Student: Which surface of the target does the binder cover? The target is the protease inhibitor Inh from Wenxinia saemankumensis, possibly just one domain of it: MIVPPEPVELEAGLPFMGSWDCDGMARMTFRPDGYDQGGVVLTYAQLEEIVPGRMWGIVMTDGYVVTVEADGSDWLTWHSPQSGDTFRCRRIEEG

The binder is a nanobody, numbered sequentially along its chain, and it starts as: DVQLQASGGGSVQAGGSLRLSCVASQNINRFIFMGWYRQVPGSQRERVALIAHTFTEYAGSVEGRFTISRDNAKNSIYLQMNNLKPEDSAVYYCRADLLRAYWGQGTQVTVSS

Predicted starting complex, target first:
């Protein structure tokens, strides 16, 4: 019997936190407690810092994987190793 | 399912240059990153250079001397190695990450003083 991993929370201060306009895709929002991809909400299973301060692998509890390249600027590169899609995203300011 | 073919190694005198190539069996923009690693017998494989979608990184010992680049049309990455030193002698391996790491077979670089 396969048991799904328990959800984890991520640090709020990570450079990829917040909402992003990824041209050609729906809005992407990373919150400490979950990831919203165009209205589909997923919870986190694991965070791997692939390159310190620059690149992370994010594994969701359902097995979905996203990698992000971020440096704290208003830009994010979003990548799905499962689909092969890569998008350049601009931070969306709230308020 | 992912195959990597590294080439371009050889023998060169200190101060010389070599260019390594790595050809992937599929579209390299699908990978999370690619990179070059090297290994001397009896030591762990060490990362030399990494290329992601928006940035590159280098080991401190090669920064300023080595340049990693990619050519999506040829499904290839390259390592331009300038100002080679005897300490750079090693087997160089190409790596690509998708859902796991994939490795090429390696290419020998030998730098004589």

Tutor: It covers several strands and a neighbouring loop. The target's Ile50, Val51 and Met55 form a hydrophobic patch beside Arg54. Next comes a polar stretch with Glu69, Thr77, His79 and Thr86, and the loop runs from Pro81 to Gly84. The nanobody's CDR2 lies across the strands, while CDR1 and CDR3 reach the loop. All the structures and binding effects we discuss are computed, and none is measured.

Student: What happens with N29F, F33V and H53L together?

Tutor: Predicted affinity falls sharply, and the mutant has no reliable pose. In the starting design, Asn29 only grazes the target, Phe33 rests on the target's Ile50 and Met55, and His53 hydrogen-bonds to Glu69 amid the polar stretch. Valine shortens a hydrophobic contact and leucine has no polar group, but the changes cannot be judged separately.

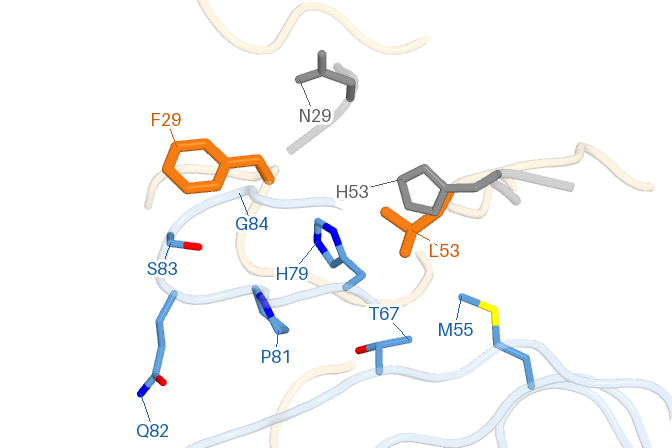
H53L and N29F near the target's Thr67, His79, Pro81 and Gly84, with old side chains gray, new ones orange and target residues blue. Dashes in these pictures mark polar contacts in a single prediction; the text follows the consensus of the predictions, so the two can differ.

Student: And R30S with H53N?

Tutor: The modelled interface deteriorates badly, with no convincing placement. The binder's Arg30 makes a backbone hydrogen bond to the target's His79 and lies against Gly84. Serine is far shorter, and asparagine, though polar, lacks the ring that His53 lays against the target. Either loss could matter.

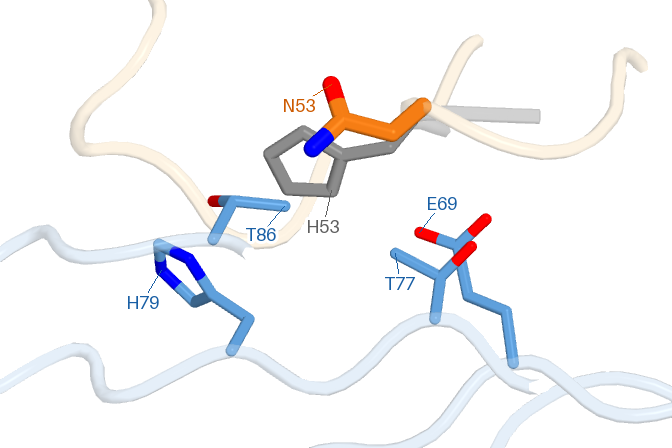
H53N laid onto the earlier design's pose, beside the target's Glu69, Thr77, His79 and Thr86.

Student: What does H53M do alone?

Tutor: It is expected to reduce affinity greatly, leaving the pose uncertain. Methionine is flexible and cannot replace histidine's side-chain hydrogen bond to the target's Glu69. I infer that this polar spot needs more than something to fill it.

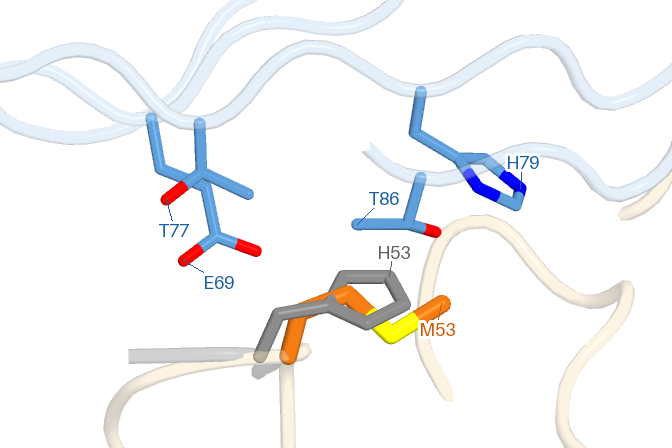
H53M with the target's Glu69, Thr77, His79 and Thr86.

Student: How about F55M?

Tutor: Predicted affinity rises, and this mutant becomes the current lead. Like phenylalanine, the binder's new methionine sits against the target's Val51, Arg54, Met55 and Glu69, and it adds a backbone hydrogen bond to Glu69.

Its neighbours adjust too. The binder's Ala52 meets the target's Met55, Thr54 bonds to Thr77, and His53 gives up its side-chain contacts with Glu69 while gaining a bond to His79. The binder's Arg30 leaves Gly84. A flexible side chain may let CDR2 settle differently while still covering the hydrophobic patch.

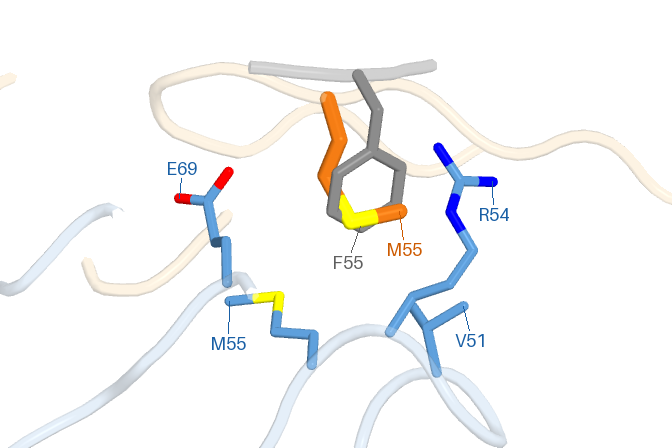
F55M among the target's Val51, Arg54, Met55 and Glu69.

Student: With that change in place, what does H53E do?

Tutor: Predicted affinity falls steeply, and no dependable complex emerges. His53 in the current lead bonds to the target's His79 and, through the backbone, to Glu69, while resting on Thr86. Glutamate removes the ring and would bring a negative charge near Glu69, which probably repels it.

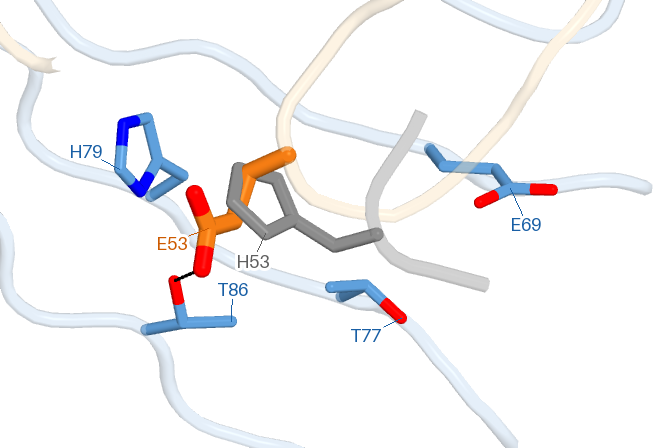
H53E beside the target's Glu69, Thr77, His79 and Thr86.

Student: What about L50F plus T56L?

Tutor: This pair is expected to reduce affinity severely, and the nanobody finds no clear position. Its Leu50 leans on the target's Val51, while Thr56 just brushes Arg54. Both replacements are bulkier, so crowding is possible, but these modest contacts do not explain the result.

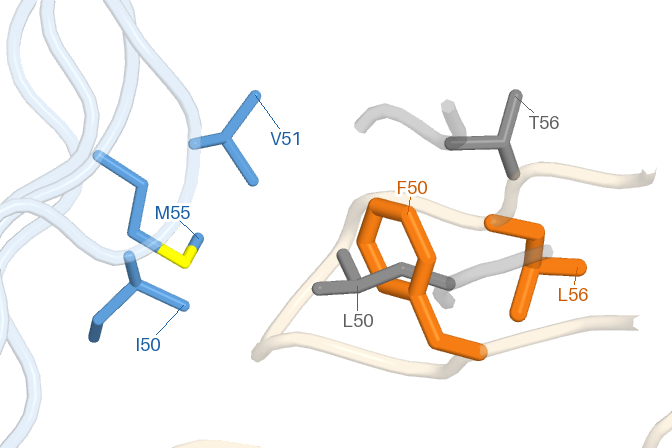
L50F and T56L near the target's Ile50, Val51 and Met55.

Student: And I32M combined with M55H?

Tutor: The modelled interface deteriorates greatly, with no trustworthy pose. The binder's Ile32 fits against the target's Thr67 and Pro81, and methionine would change that compact, branched shape. Histidine at binder position 55 would put a polar ring on the hydrophobic patch. Either might be responsible.

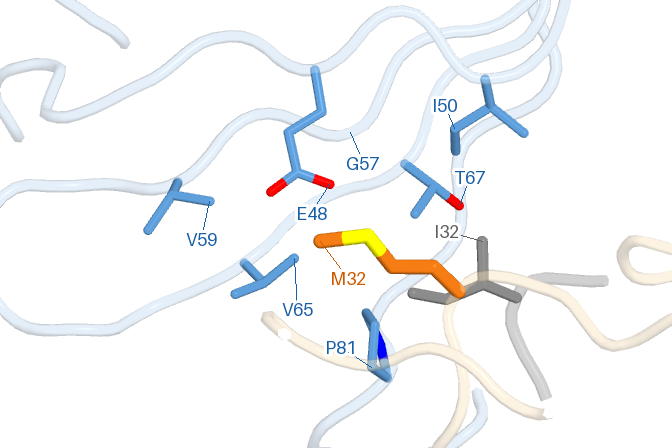
I32M with the target's Ile50, Val65, Thr67 and Pro81.

Student: How does a mutant with R30E, F31Y and L99K fare?

Tutor: Predicted affinity falls a long way, and the binding mode is unresolved. The binder's Arg30 has its backbone bond to the target's His79, which Phe31 scarcely reaches, and Leu99 in CDR3 covers Val65 and Pro81. Lysine would bring charge to that nonpolar contact, while position 30 reverses its charge. The effects cannot be untangled.

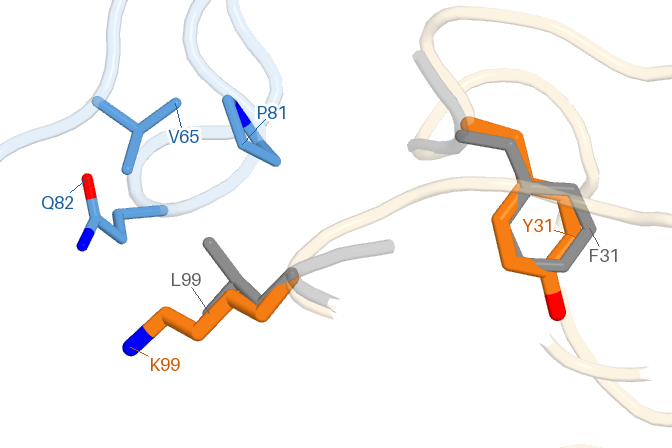
L99K and F31Y laid onto the earlier design's pose, near the target's Val65, Pro81 and Gln82.

Student: What does H53I give?

Tutor: A large expected reduction in affinity, without a credible pose. Isoleucine branches close to the backbone and cannot make histidine's side-chain bond to the target's His79. Together with methionine and glutamate, it suggests that the site prefers histidine's combination of flat shape and hydrogen bonding.

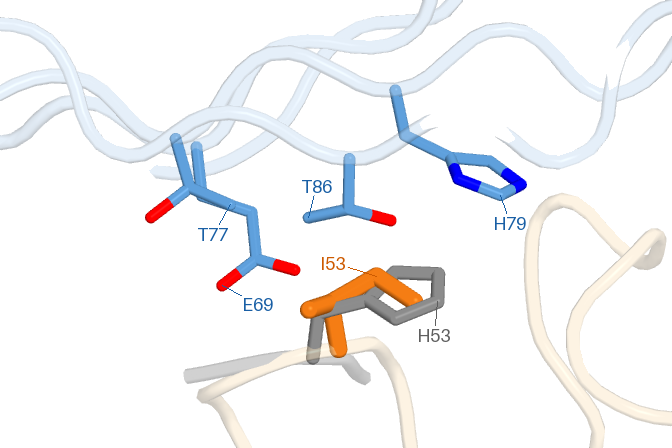
H53I against the target's Glu69, Thr77, His79 and Thr86.

Student: And E57Y?

Tutor: The modelled interface deteriorates drastically, and the nanobody cannot be placed with confidence. Its Glu57 simply rests against the target's Val51, so the contacts offer little explanation. Tyrosine's bulk or the lost charge might matter.

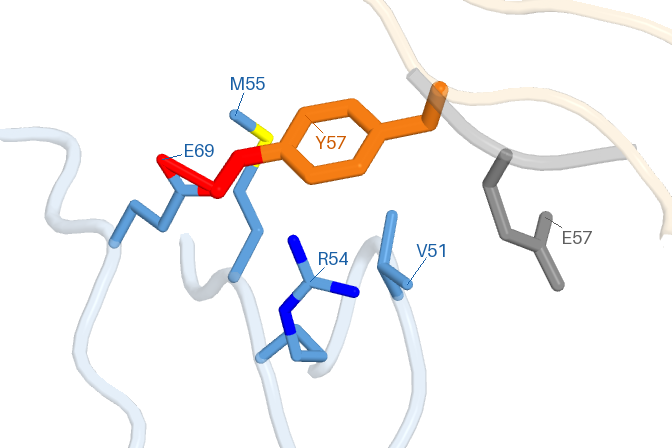
E57Y near the target's Val51, Arg54, Met55 and Glu69.

Student: What follows from A52P with L99I?

Tutor: Predicted affinity falls heavily, with no settled pose. The binder's small Ala52 tucks against the target's Met55 and Glu69. Proline would constrain the backbone just ahead of the hydrogen-bonding part of CDR2. Isoleucine also reshapes the side chain that meets Val65 and Pro81, so proline is only a suspect.

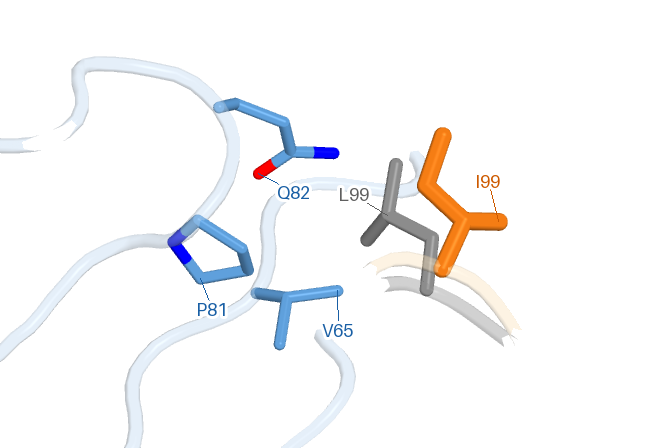
L99I laid onto the earlier design's pose, beside the target's Val65, Pro81 and Gln82.

Student: Suppose the changes are I32T, M55W and L99E?

Tutor: They are expected to reduce affinity substantially, and the complex is poorly defined. The binder's Ile32 and Leu99 both give the target's Pro81 a hydrophobic partner, and both become polar. Meanwhile tryptophan adds considerable bulk where methionine meets the target's Val51 and Arg54.

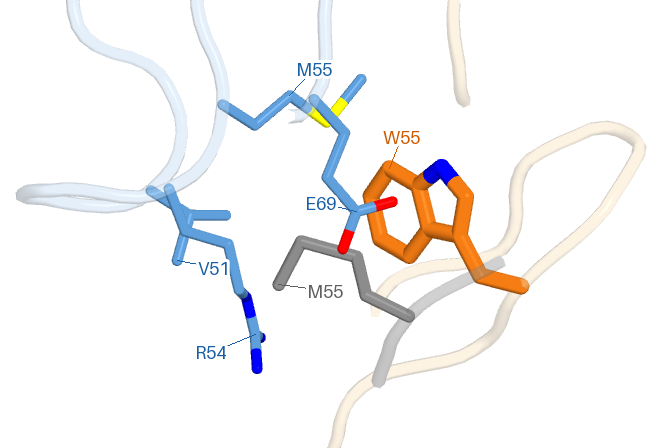
M55W with the target's Val51, Arg54, Met55 and Glu69.

Student: And M55W by itself?

Tutor: Here too predicted affinity falls sharply and no firm pose appears, so tryptophan is enough without the other changes. Methionine and phenylalanine both fit between the target's Val51, Arg54, Met55 and Glu69. The double ring may be too large for that space.

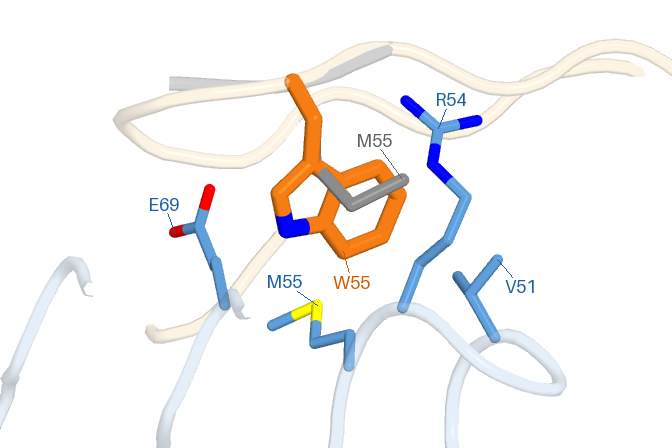
M55W laid onto the earlier design's pose, among the target's Val51, Arg54, Met55 and Glu69.

Student: What about H53F, T54S and M55F together?

Tutor: The modelled interface deteriorates severely, leaving the placement in doubt. Serine keeps the hydroxyl with which the binder's Thr54 bonds to the target's Glu69 and Thr77, and phenylalanine at 55 restores the starting residue. I suspect H53F, whose ring has no nitrogen to bond with His79, though it is not isolated here.

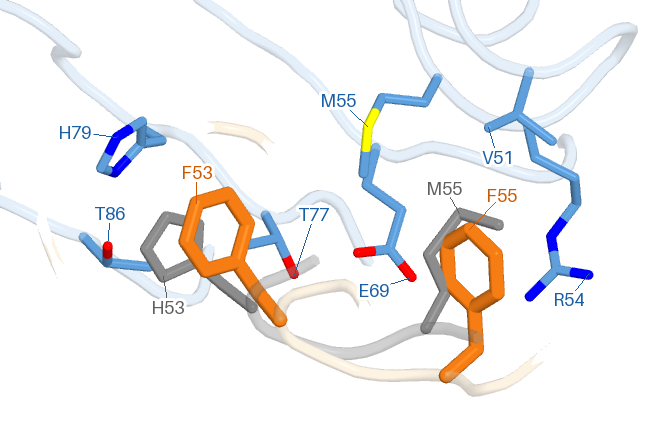
M55F and H53F with the target's Val51, Met55, Glu69, His79 and Thr86.

Student: And N29Y, H53N and T54Y?

Tutor: Predicted affinity falls far below that of the current lead, with no reliable arrangement. The binder loses the His53 ring again, and large tyrosines replace the peripheral Asn29 and the compact Thr54. Tyrosine's hydroxyl lies much farther from the backbone, so it probably cannot reproduce threonine's bonds to the target's Glu69 and Thr77.

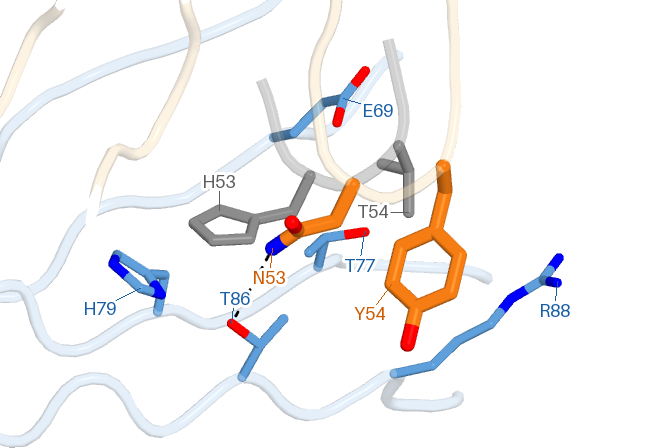
T54Y and H53N near the target's Glu69, Thr77, His79, Thr86 and Arg88.

Student: How do F33I and T54S fare as a pair?

Tutor: The modelled interface improves, making this mutant the current lead. The binder's Ile33 keeps phenylalanine's contacts with the target's Ile50 and Met55, and Ser54 keeps threonine's hydrogen bonds to Glu69 and Thr77. The binder's His53 gains a bond to Thr86, although Leu50 releases the target's Val51, Leu98 releases Pro81 and Leu99 releases Val65.

Smaller side chains with similar chemistry may seat the loops better, but neither change can take the credit alone.

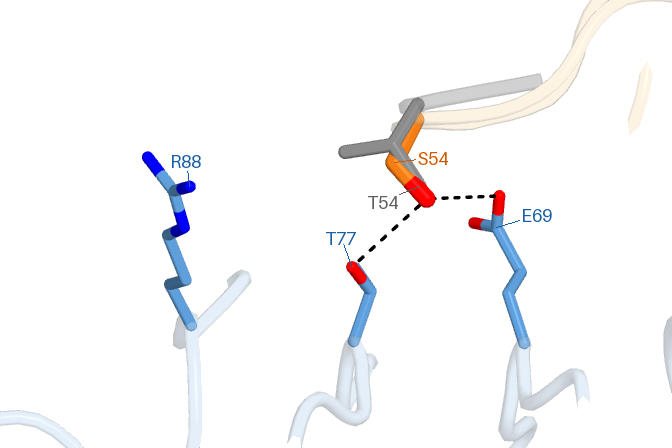
T54S beside the target's Glu69, Thr77 and Arg88.

Student: From there, what do S54K and T56E do?

Tutor: They are expected to reduce affinity greatly, and no convincing pose remains. Ser54 in the current lead bonds to the target's Glu69 and Thr77, and Thr56 has a backbone bond to Arg54. The new charges look complementary to Glu69 and Arg54, but lysine may be too long to stand in for a short hydroxyl. The glutamate could also contribute.

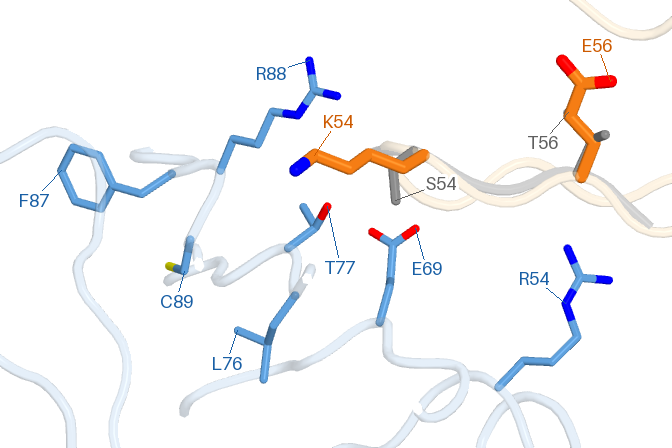
S54K and T56E laid onto the earlier design's pose, near the target's Arg54, Glu69, Thr77 and Arg88.

Student: What happens with R30H, I33L and M55F?

Tutor: Predicted affinity rises, and all three changes carry forward into the current lead. The binder's Arg30 bonds to the backbone of the target's Pro81 and has a backbone bond to His79. His30 drops the His79 bond, keeps Pro81, adds a bond to the Gly84 backbone and nestles against Ser83 and Gly84. A compact polar ring seems to suit this loop.

The binder's Leu33 only skims the hydrophobic patch, while Ile32 now reaches the target's Met55. Phe55 retains methionine's packing without its backbone bond to Glu69. Ala52 loses its packing too, and His53 its bond to Thr86. His30 is a plausible source of the gain, but no mutant isolates it.

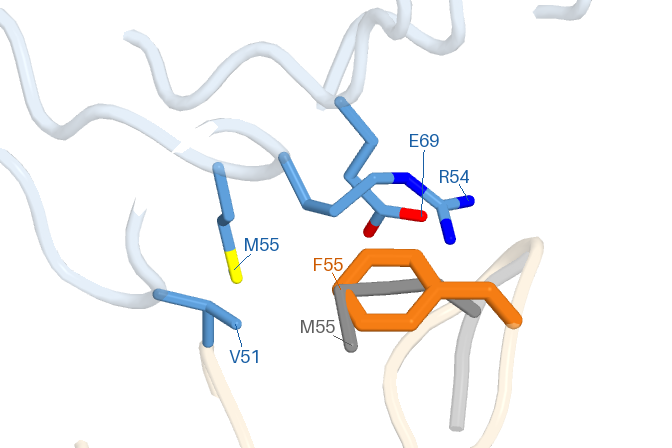
M55F among the target's Val51, Arg54, Met55 and Glu69.

Student: And N29I with H53P?

Tutor: The modelled interface deteriorates sharply, without a dependable pose. The binder's Asn29 now rests on the target's Gly84, and His53 lies against His79 and Thr86 with a backbone bond to Glu69. Proline removes both the imidazole ring and the backbone NH, which could disrupt this arrangement, although isoleucine may play a part.

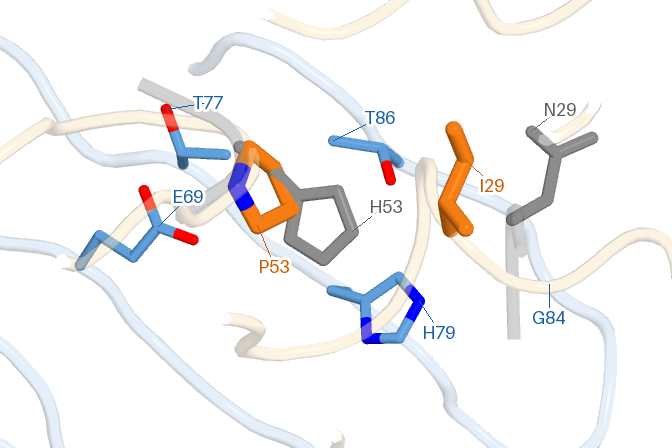
H53P and N29I laid onto the earlier design's pose, with the target's Glu69, His79, Gly84 and Thr86.

Student: So which design is best overall?

Tutor: The one reached through R30H, I33L and M55F. Its modelled interface is confident, and its predicted affinity is far above that of the start. The net changes are R30H, F33L and T54S, since position 55 returns to phenylalanine. Its sequence is: DVQLQASGGGSVQAGGSLRLSCVASQNINHFILMGWYRQVPGSQRERVALIAHSFTEYAGSVEGRFTISRDNAKNSIYLQMNNLKPEDSAVYYCRADLLRAYWGQGTQVTVSS

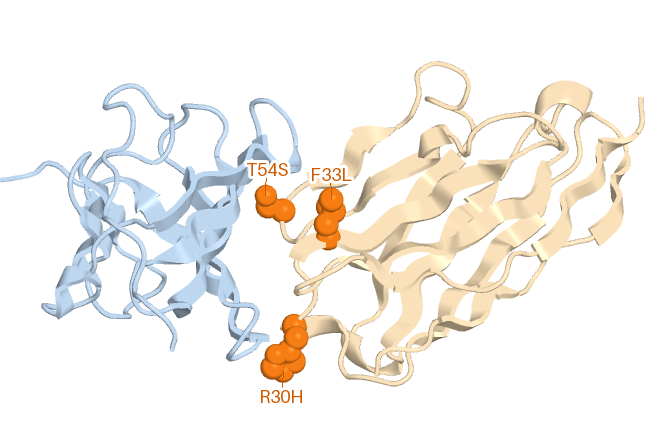
The whole final complex, with the target pale blue, the binder pale orange and the side chains that differ from the start as orange spheres.

Student: What does this target want from a binder?

Tutor: The predictions favor a CDR2 closely fitted to the strands. Keep histidine at binder position 53, against the target's His79 and Thr86, since every mutant replacing it loses much predicted affinity. Position 54 suits a small hydroxyl, serine or threonine, bonding to the target's Glu69. Position 55 suits phenylalanine or methionine over the target's Val51, Arg54 and Met55.

In CDR1, they favor hydrophobic Ile32 against the target's Met55, Thr67 and Pro81, and a hydrogen-bond donor such as His30 facing the loop backbone, with Asn29 beside Gly84. Position 33 accommodates phenylalanine, isoleucine or leucine.

They argue against tryptophan at binder position 55 and tyrosine at 57. Less firmly, because the evidence comes from combined changes, they also discourage long side chains at 54, proline at 52 and charge at 99.